User: What is the starting design, and how does it sit on its target?

Model: It is a nanobody against an Activator of Hsp90 ATPase homologue 1/2-like C-terminal domain-containing protein from Propionibacteriaceae.

Target: MDAVVEETAETKSVKVTHKVAKPLEKVWAALMQPNGQEPLLGKGGQLGSKGVDWASTDGPHGVTRSFHPMEQIRFSWHEAEGAPRSLVDLQMKPVDGGTELHLTHELIEDGYAPESLTERWETALRKLDDQA

Starting nanobody: QVQLVESGGGLVQPGGSLRLSCAASGFTSSTLVMAWFRQAPGKEREGVSWLIISSGRTTYVDSVKDRFTISRHNANNTVYLQMNMLKPEDTAIYYCAALADVLRGGREVLAYYWGQGTQVTVSS

Predicted complex (target, then binder):
Amino acid sequence: MDAVVEETAETKSVKVTHKVAKPLEKVWAALMQPNGQEPLLGKGGQLGSKGVDWASTDGPHGVTRSFHPMEQIRFSWHEAEGAPRSLVDLQMKPVDGGTELHLTHELIEDGYAPESLTERWETALRKLDDQA
Amino acid sequence: QVQLVESGGGLVQPGGSLRLSCAASGFTSSTLVMAWFRQAPGKEREGVSWLIISSGRTTYVDSVKDRFTISRHNANNTVYLQMNMLKPEDTAIYYCAALADVLRGGREVLAYYWGQGTQVTVSS
């Protein structure tokens, strides 16, 4: 599992790449199980249609921005009520021997520590791998 | 309004086969995925198979891969689940599901529409 923190003149981002030794179909099936999105969204979290709010009971909440089966999901993310807005993009790509997960968390507003978010997303992708 | 009605469940011996049907009405271009879920006694409902409408790609959980086949007949809007080599562990209520936009409180949300379910019992 590889992770980097990037900073441009405009934003900071956290990027996590993880290869799952399972085909894309299994990774997608895990996300589509009941509670299968909880590693990404928190307890009870489930994405809705584009533009619709989602929320967890653990604090995280946001708005669904994209939902493309077996390709890409994208959502805004707030760690808790009142927290700065950010954007999370997860792309899923079939590769030789499995599936690559590419997560990018753009920290649009100040107030997040990239290192702690890196650990959060590494843990999330490992949990998705374990569920698959 | 999407409505889903399952049929074809029943009692079968281990190693046997069943074909479940899901008659769907009210489908629109907003439907993304057709799926089969199941719920065994004392367990949480689990997804078993998915069919992506735009691509025709199919997905299965490992426990049913190579034994179950999801398919769709466009002419009559019917989704099938062919279940072969049935095991006692396959005993469950099987639900047809459609992932599509649903109006809730004046907003479109992406949610599953559910059928009523059909019982499949594999006797040991």

All structures and binding effects here come from computation, not experiment. Numbering is sequential along each chain, not by an antibody scheme.

In CDR3, Leu99 and Leu110 lie against target Phe67, Leu110 also meets the target's Gly48–Ser49 loop, and Tyr112 rests on target Met32. In CDR2, Trp50 covers target Ala29, Met32 and Gln33, while Ile52 touches target Pro69 and Met70. Binder Arg57 and Asp62 form salt bridges with target Glu25 and Lys26, respectively. Each mutant is compared with the incumbent, the best design so far.

User: Is the Leu99Thr, Asp101Arg mutant likely to gain or lose affinity?

Model: Likely to lose a great deal. Leu99 lies against target Phe67 and Asp101 grazes target Ser49, but the mutant has no reliable pose. Shrinking a hydrophobic contact or reversing a charge could be responsible.

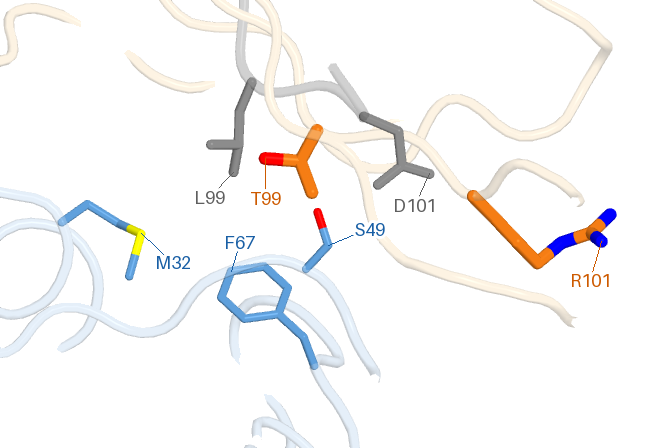
Leu99Thr and Asp101Arg near target Met32, Ser49 and Phe67, with old side chains gray, new ones orange and target residues blue. These views use one predicted model apiece and draw its polar contacts as dashes; the description keeps to bonds found in a majority of the models.

User: Would Leu99Asn alone tighten or loosen the grip?

Model: Loosen it sharply, by prediction, leaving no trustworthy pose. Asparagine is near leucine's size, but its polar amide is probably a poor partner for the ring of target Phe67.

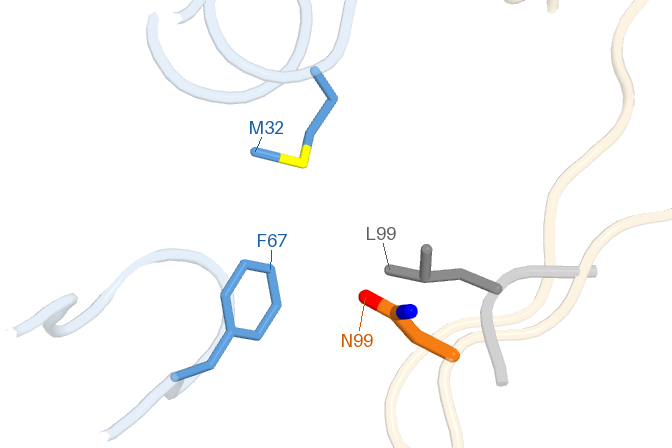
Leu99Asn beside target Met32 and Phe67.

User: Does Leu110Trp outperform the incumbent?

Model: No, it is predicted to underperform badly. Leu110 fits against target Gly48, Ser49 and Phe67, with a backbone hydrogen bond to Ser49. The mutant's placement is uncertain; the indole may be too bulky there.

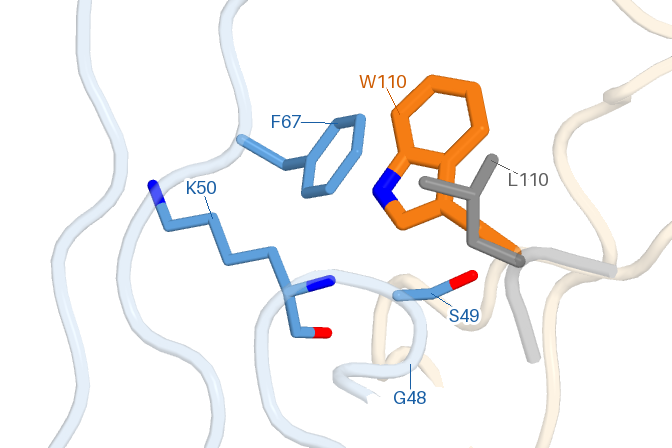
Leu110Trp laid onto the earlier pose, with target Gly48, Ser49 and Phe67.

User: Where does the Ser55Asn, Glu108Pro, Tyr112Ile mutant land?

Model: Below the incumbent in predicted binding. Ser55 has no lasting contact, Glu108 skims target Ser49 and Val52, and Tyr112 rests on target Met32. Losing that ring may matter, but with three substitutions and no dependable pose, the cause stays open.

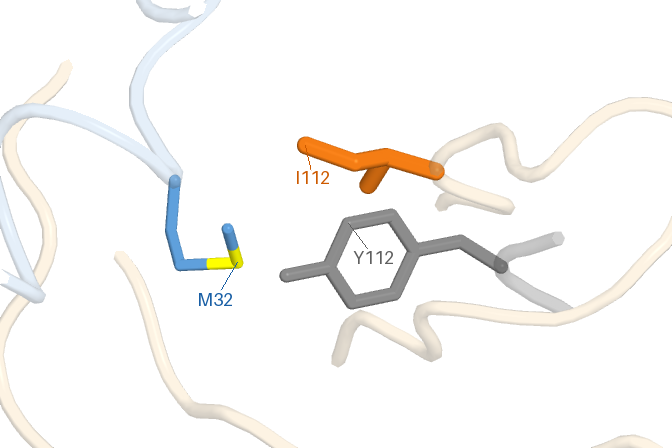
Tyr112Ile beside target Met32.

User: How does predicted affinity change with Leu99Ile?

Model: It falls, though less than with asparagine, and the pose is unresolved. Isoleucine is still hydrophobic but branches nearer the backbone, so the contact with target Phe67 seems to depend on shape too.

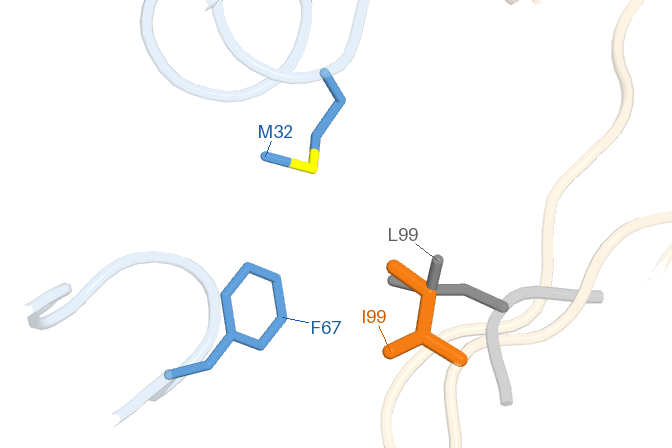
Leu99Ile beside target Met32 and Phe67.

User: Is Leu110Thr likely to gain or lose affinity?

Model: Likely to lose it, with no clear pose. Shorter and more polar, threonine probably cannot reproduce leucine's fit between the target's Gly48–Ser49 loop and Phe67.

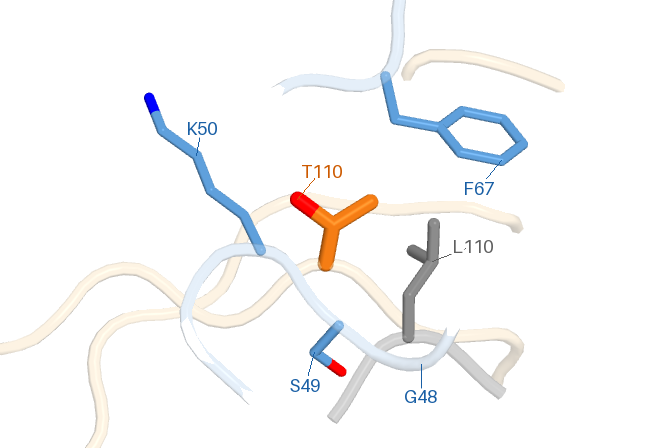
Leu110Thr near target Gly48, Ser49 and Phe67.

User: Would Thr59Asn with Tyr112Gln tighten or loosen the grip?

Model: The prediction is a much looser grip. Thr59 in CDR2 touches target Glu25, and Tyr112 touches target Met32. Both become amides, plausibly sacrificing nonpolar contact, but no firm pose emerges and their effects cannot be separated.

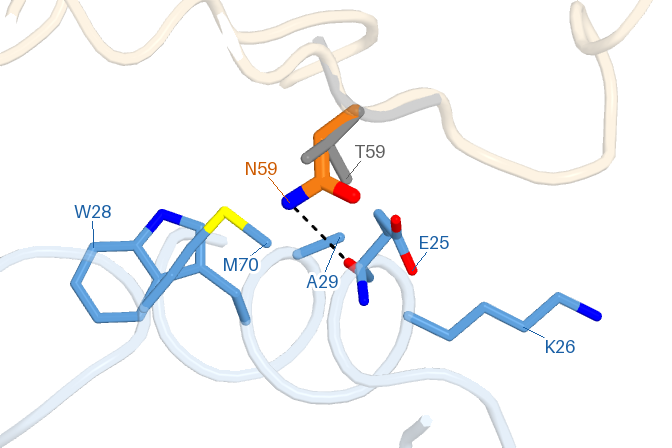
Thr59Asn near target Glu25, Lys26 and Ala29.

User: Does Leu110Ile outperform the incumbent?

Model: No, its predicted binding is far weaker, and it cannot be placed reliably. It fares worse than threonine, so hydrophobicity alone does not explain this position. Leucine's particular shape may suit the niche beside target Phe67.

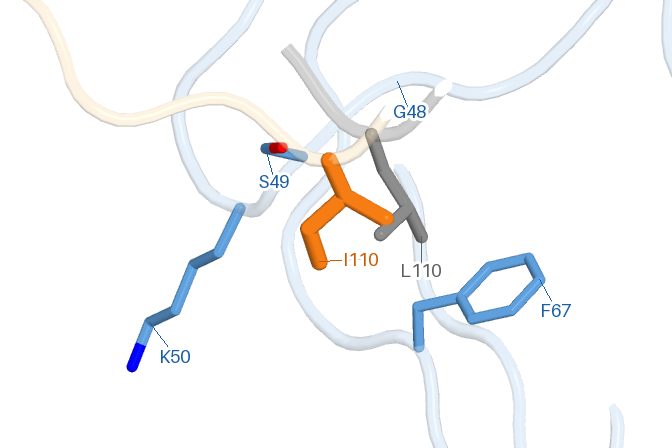
Leu110Ile laid onto the earlier pose, with target Gly48, Ser49 and Phe67.

User: Where does Glu108Pro with Tyr112Phe land?

Model: Far above the incumbent in predicted binding, so both substitutions carry forward. Pro108 settles on target Val52, which glutamate only skimmed, while Phe112 now just brushes target Met32. The pose shifts: binder Leu32 reaches target Phe67, Trp50 trades target Ala29 and Met32 for Glu25 and Met70, and binder Gly47 loses a backbone hydrogen bond to target Gln33.

Proline may stiffen CDR3 and suit valine's nonpolar surface. It also appeared in the unsuccessful mutant with Ile112, however, so the credit belongs to the pair.

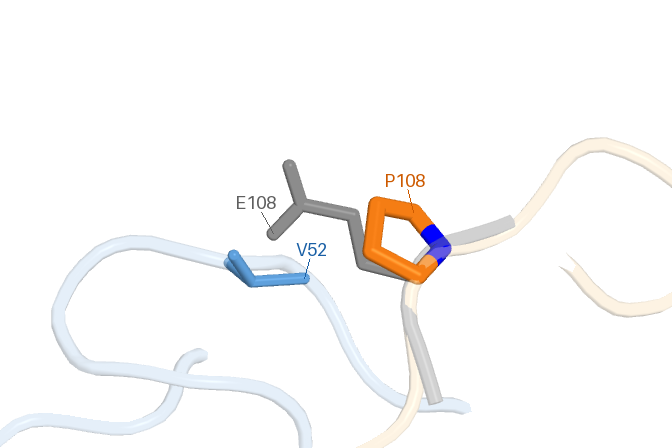
Glu108Pro beside target Val52, with the old binder laid onto the new pose.

User: How does predicted affinity change with Ser54Arg, Pro108Leu and Ala111Gly?

Model: It falls steeply, and no convincing pose remains. In the incumbent, Ser54 makes no regular contact, Ala111 grazes target Gln46, and Pro108 sits on target Val52. Losing proline's rigidity is one possible cause among the three changes.

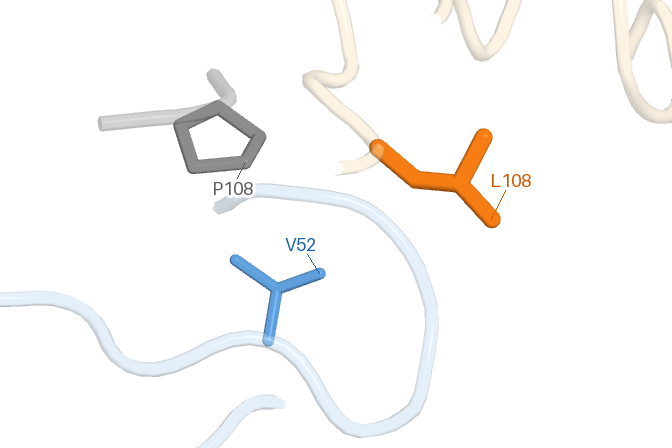
Pro108Leu laid onto the earlier pose, beside target Val52.

User: Is Leu99Tyr with Pro108Leu likely to gain or lose affinity?

Model: Likely to lose heavily, again without a credible pose. Leu99 now lies against target Met32, where tyrosine may be too large. Pro108Leu recurs in two large drops, which hints that proline matters against target Val52 without isolating it.

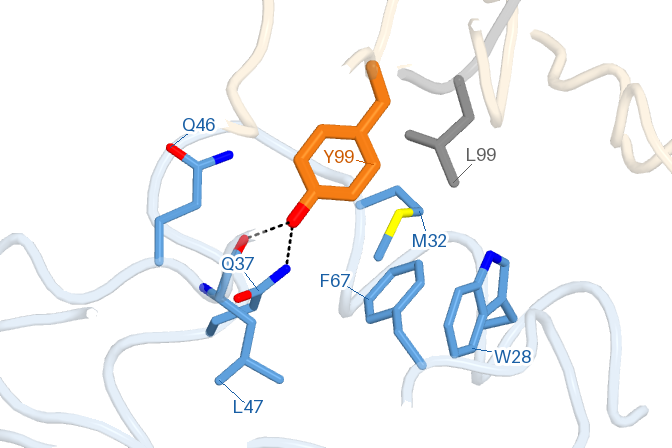
Leu99Tyr near target Met32, Leu47 and Phe67.

User: Would Ser55Asn, Leu110Pro and Ala111Gly tighten or loosen the grip?

Model: Tighten it, the prediction says, and all three join the incumbent. Leu110 had backbone hydrogen bonds to target Gln46 and Leu47 and touched Gly48, Ser49 and Phe67. Pro110 instead nestles against target Gln46, Leu47, Gly48 and Val52, while Gly111 makes a backbone hydrogen bond to Gln46. Asn55, like serine, has no persistent contact.

The pose moves again. Binder Leu32, Val33 and Phe37 gain target Gly48, Met32 and Pro34, respectively; Val33 leaves target Pro69, and Trp50 leaves target Glu25 and Met70. Rigid proline beside flexible glycine may let CDR3 follow the target loop, a different fit from leucine's, though no substitution is isolated.

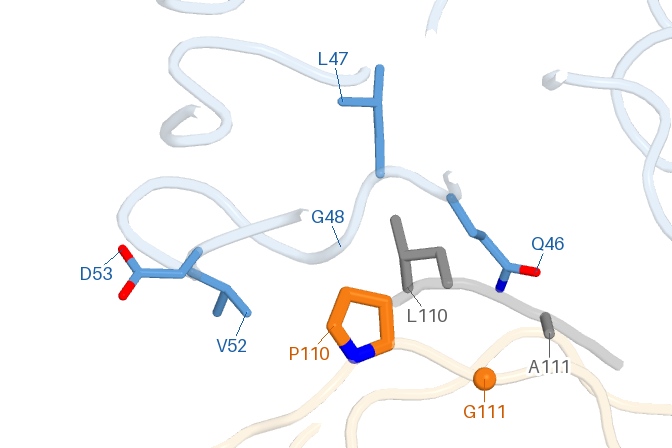
Leu110Pro and Ala111Gly near target Gln46, Leu47, Gly48 and Val52, with the old binder laid onto the new pose.

User: Does Ser54Arg alone outperform the incumbent?

Model: Yes, it is predicted to bind better, and it is kept. Where serine had no stable partner, this CDR2 arginine lies against target His68 and forms a salt bridge with target Glu71. Length and positive charge probably both help. Its earlier appearance in a losing triple mutant concealed this potential.

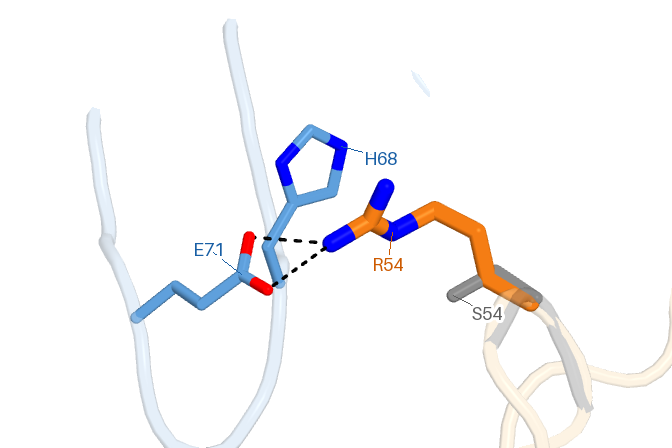
Ser54Arg beside target His68 and Glu71.

User: Where does Leu32Phe land?

Model: Far below the incumbent in predicted binding. This CDR1 position keeps target Gly48 and Ser49 and adds Phe67, but binder Val33 loses target Met32, and Arg54 loses target His68 and Glu71. The larger ring seems to gain local contact by displacing other parts of the binder.

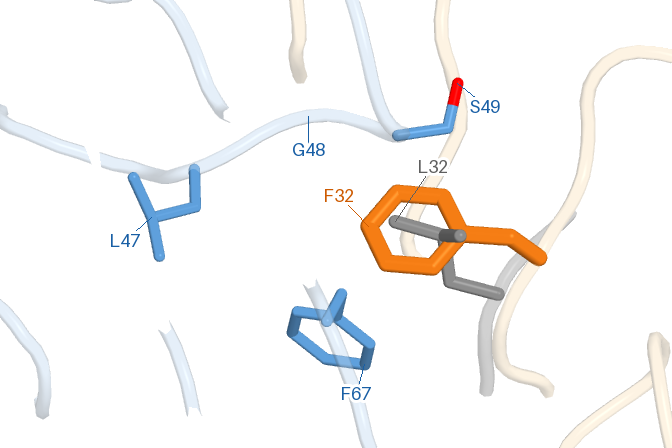
Leu32Phe near target Gly48, Ser49 and Phe67.

User: How does predicted affinity change with Ile52Glu?

Model: It falls sharply. Glutamate still touches target Pro69, binder Ser30 gains a hydrogen bond to target Ser49, and Arg57 gains a salt bridge with target Glu71. But Arg57 leaves target Met70, and Arg54 loses both its partners. A negative charge probably suits this nonpolar spot poorly and may disturb the nearby arginines.

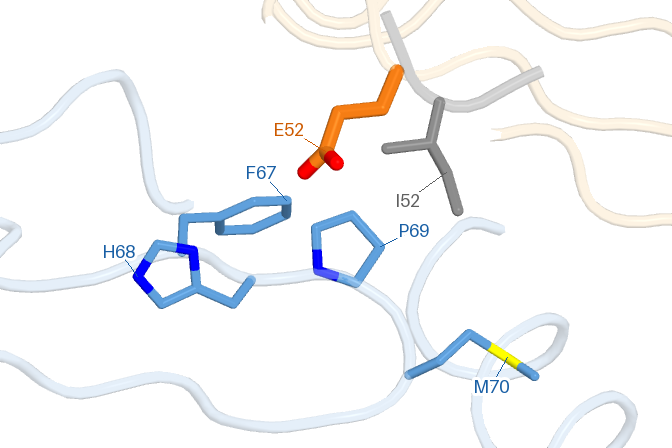
Ile52Glu near target His68, Pro69 and Met70.

User: Which design is best overall?

Model: The one carrying Ser54Arg, Ser55Asn, Glu108Pro, Leu110Pro, Ala111Gly and Tyr112Phe. Its predicted binding is far better than the start's, and its modelled interface is confident.

Final nanobody: QVQLVESGGGLVQPGGSLRLSCAASGFTSSTLVMAWFRQAPGKEREGVSWLIIRNGRTTYVDSVKDRFTISRHNANNTVYLQMNMLKPEDTAIYYCAALADVLRGGRPVPGFYWGQGTQVTVSS

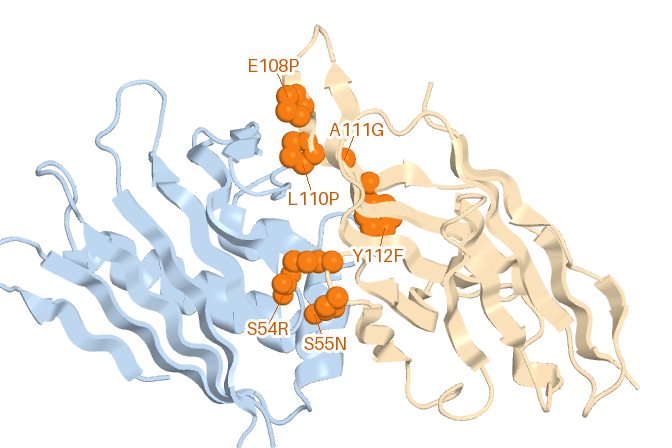
The final complex, target pale blue and binder pale orange, with side chains that differ from the start as orange spheres.

User: What does this target want from a binder?

Model: The predictions favor a compact CDR3 along the target's Gln46–Ser49 loop and Val52, with prolines at binder positions 108 and 110, glycine at 111, and Asp101 hydrogen-bonding to target Ser49.

They also favor nonpolar cover for target Met32, from binder Val33, Trp50 and Leu99, and aromatic cover for target Pro34, from binder Phe37, Phe112 and Trp114. Around this, target Glu71 takes a salt bridge from Arg54 and a hydrogen bond from Asn55, while target Lys26 pairs with Asp62. Several of these binder residues were never varied, so their roles rest on modelled contacts alone.

The predictions disfavor a bulky ring at binder position 32, an acid at 52, and polar or differently shaped replacements for Leu99. At 110, tryptophan, threonine and isoleucine all fare poorly in the starting design. Leucine at 108 and nonaromatic residues at 112 also look unfavorable, though they appear only alongside other substitutions.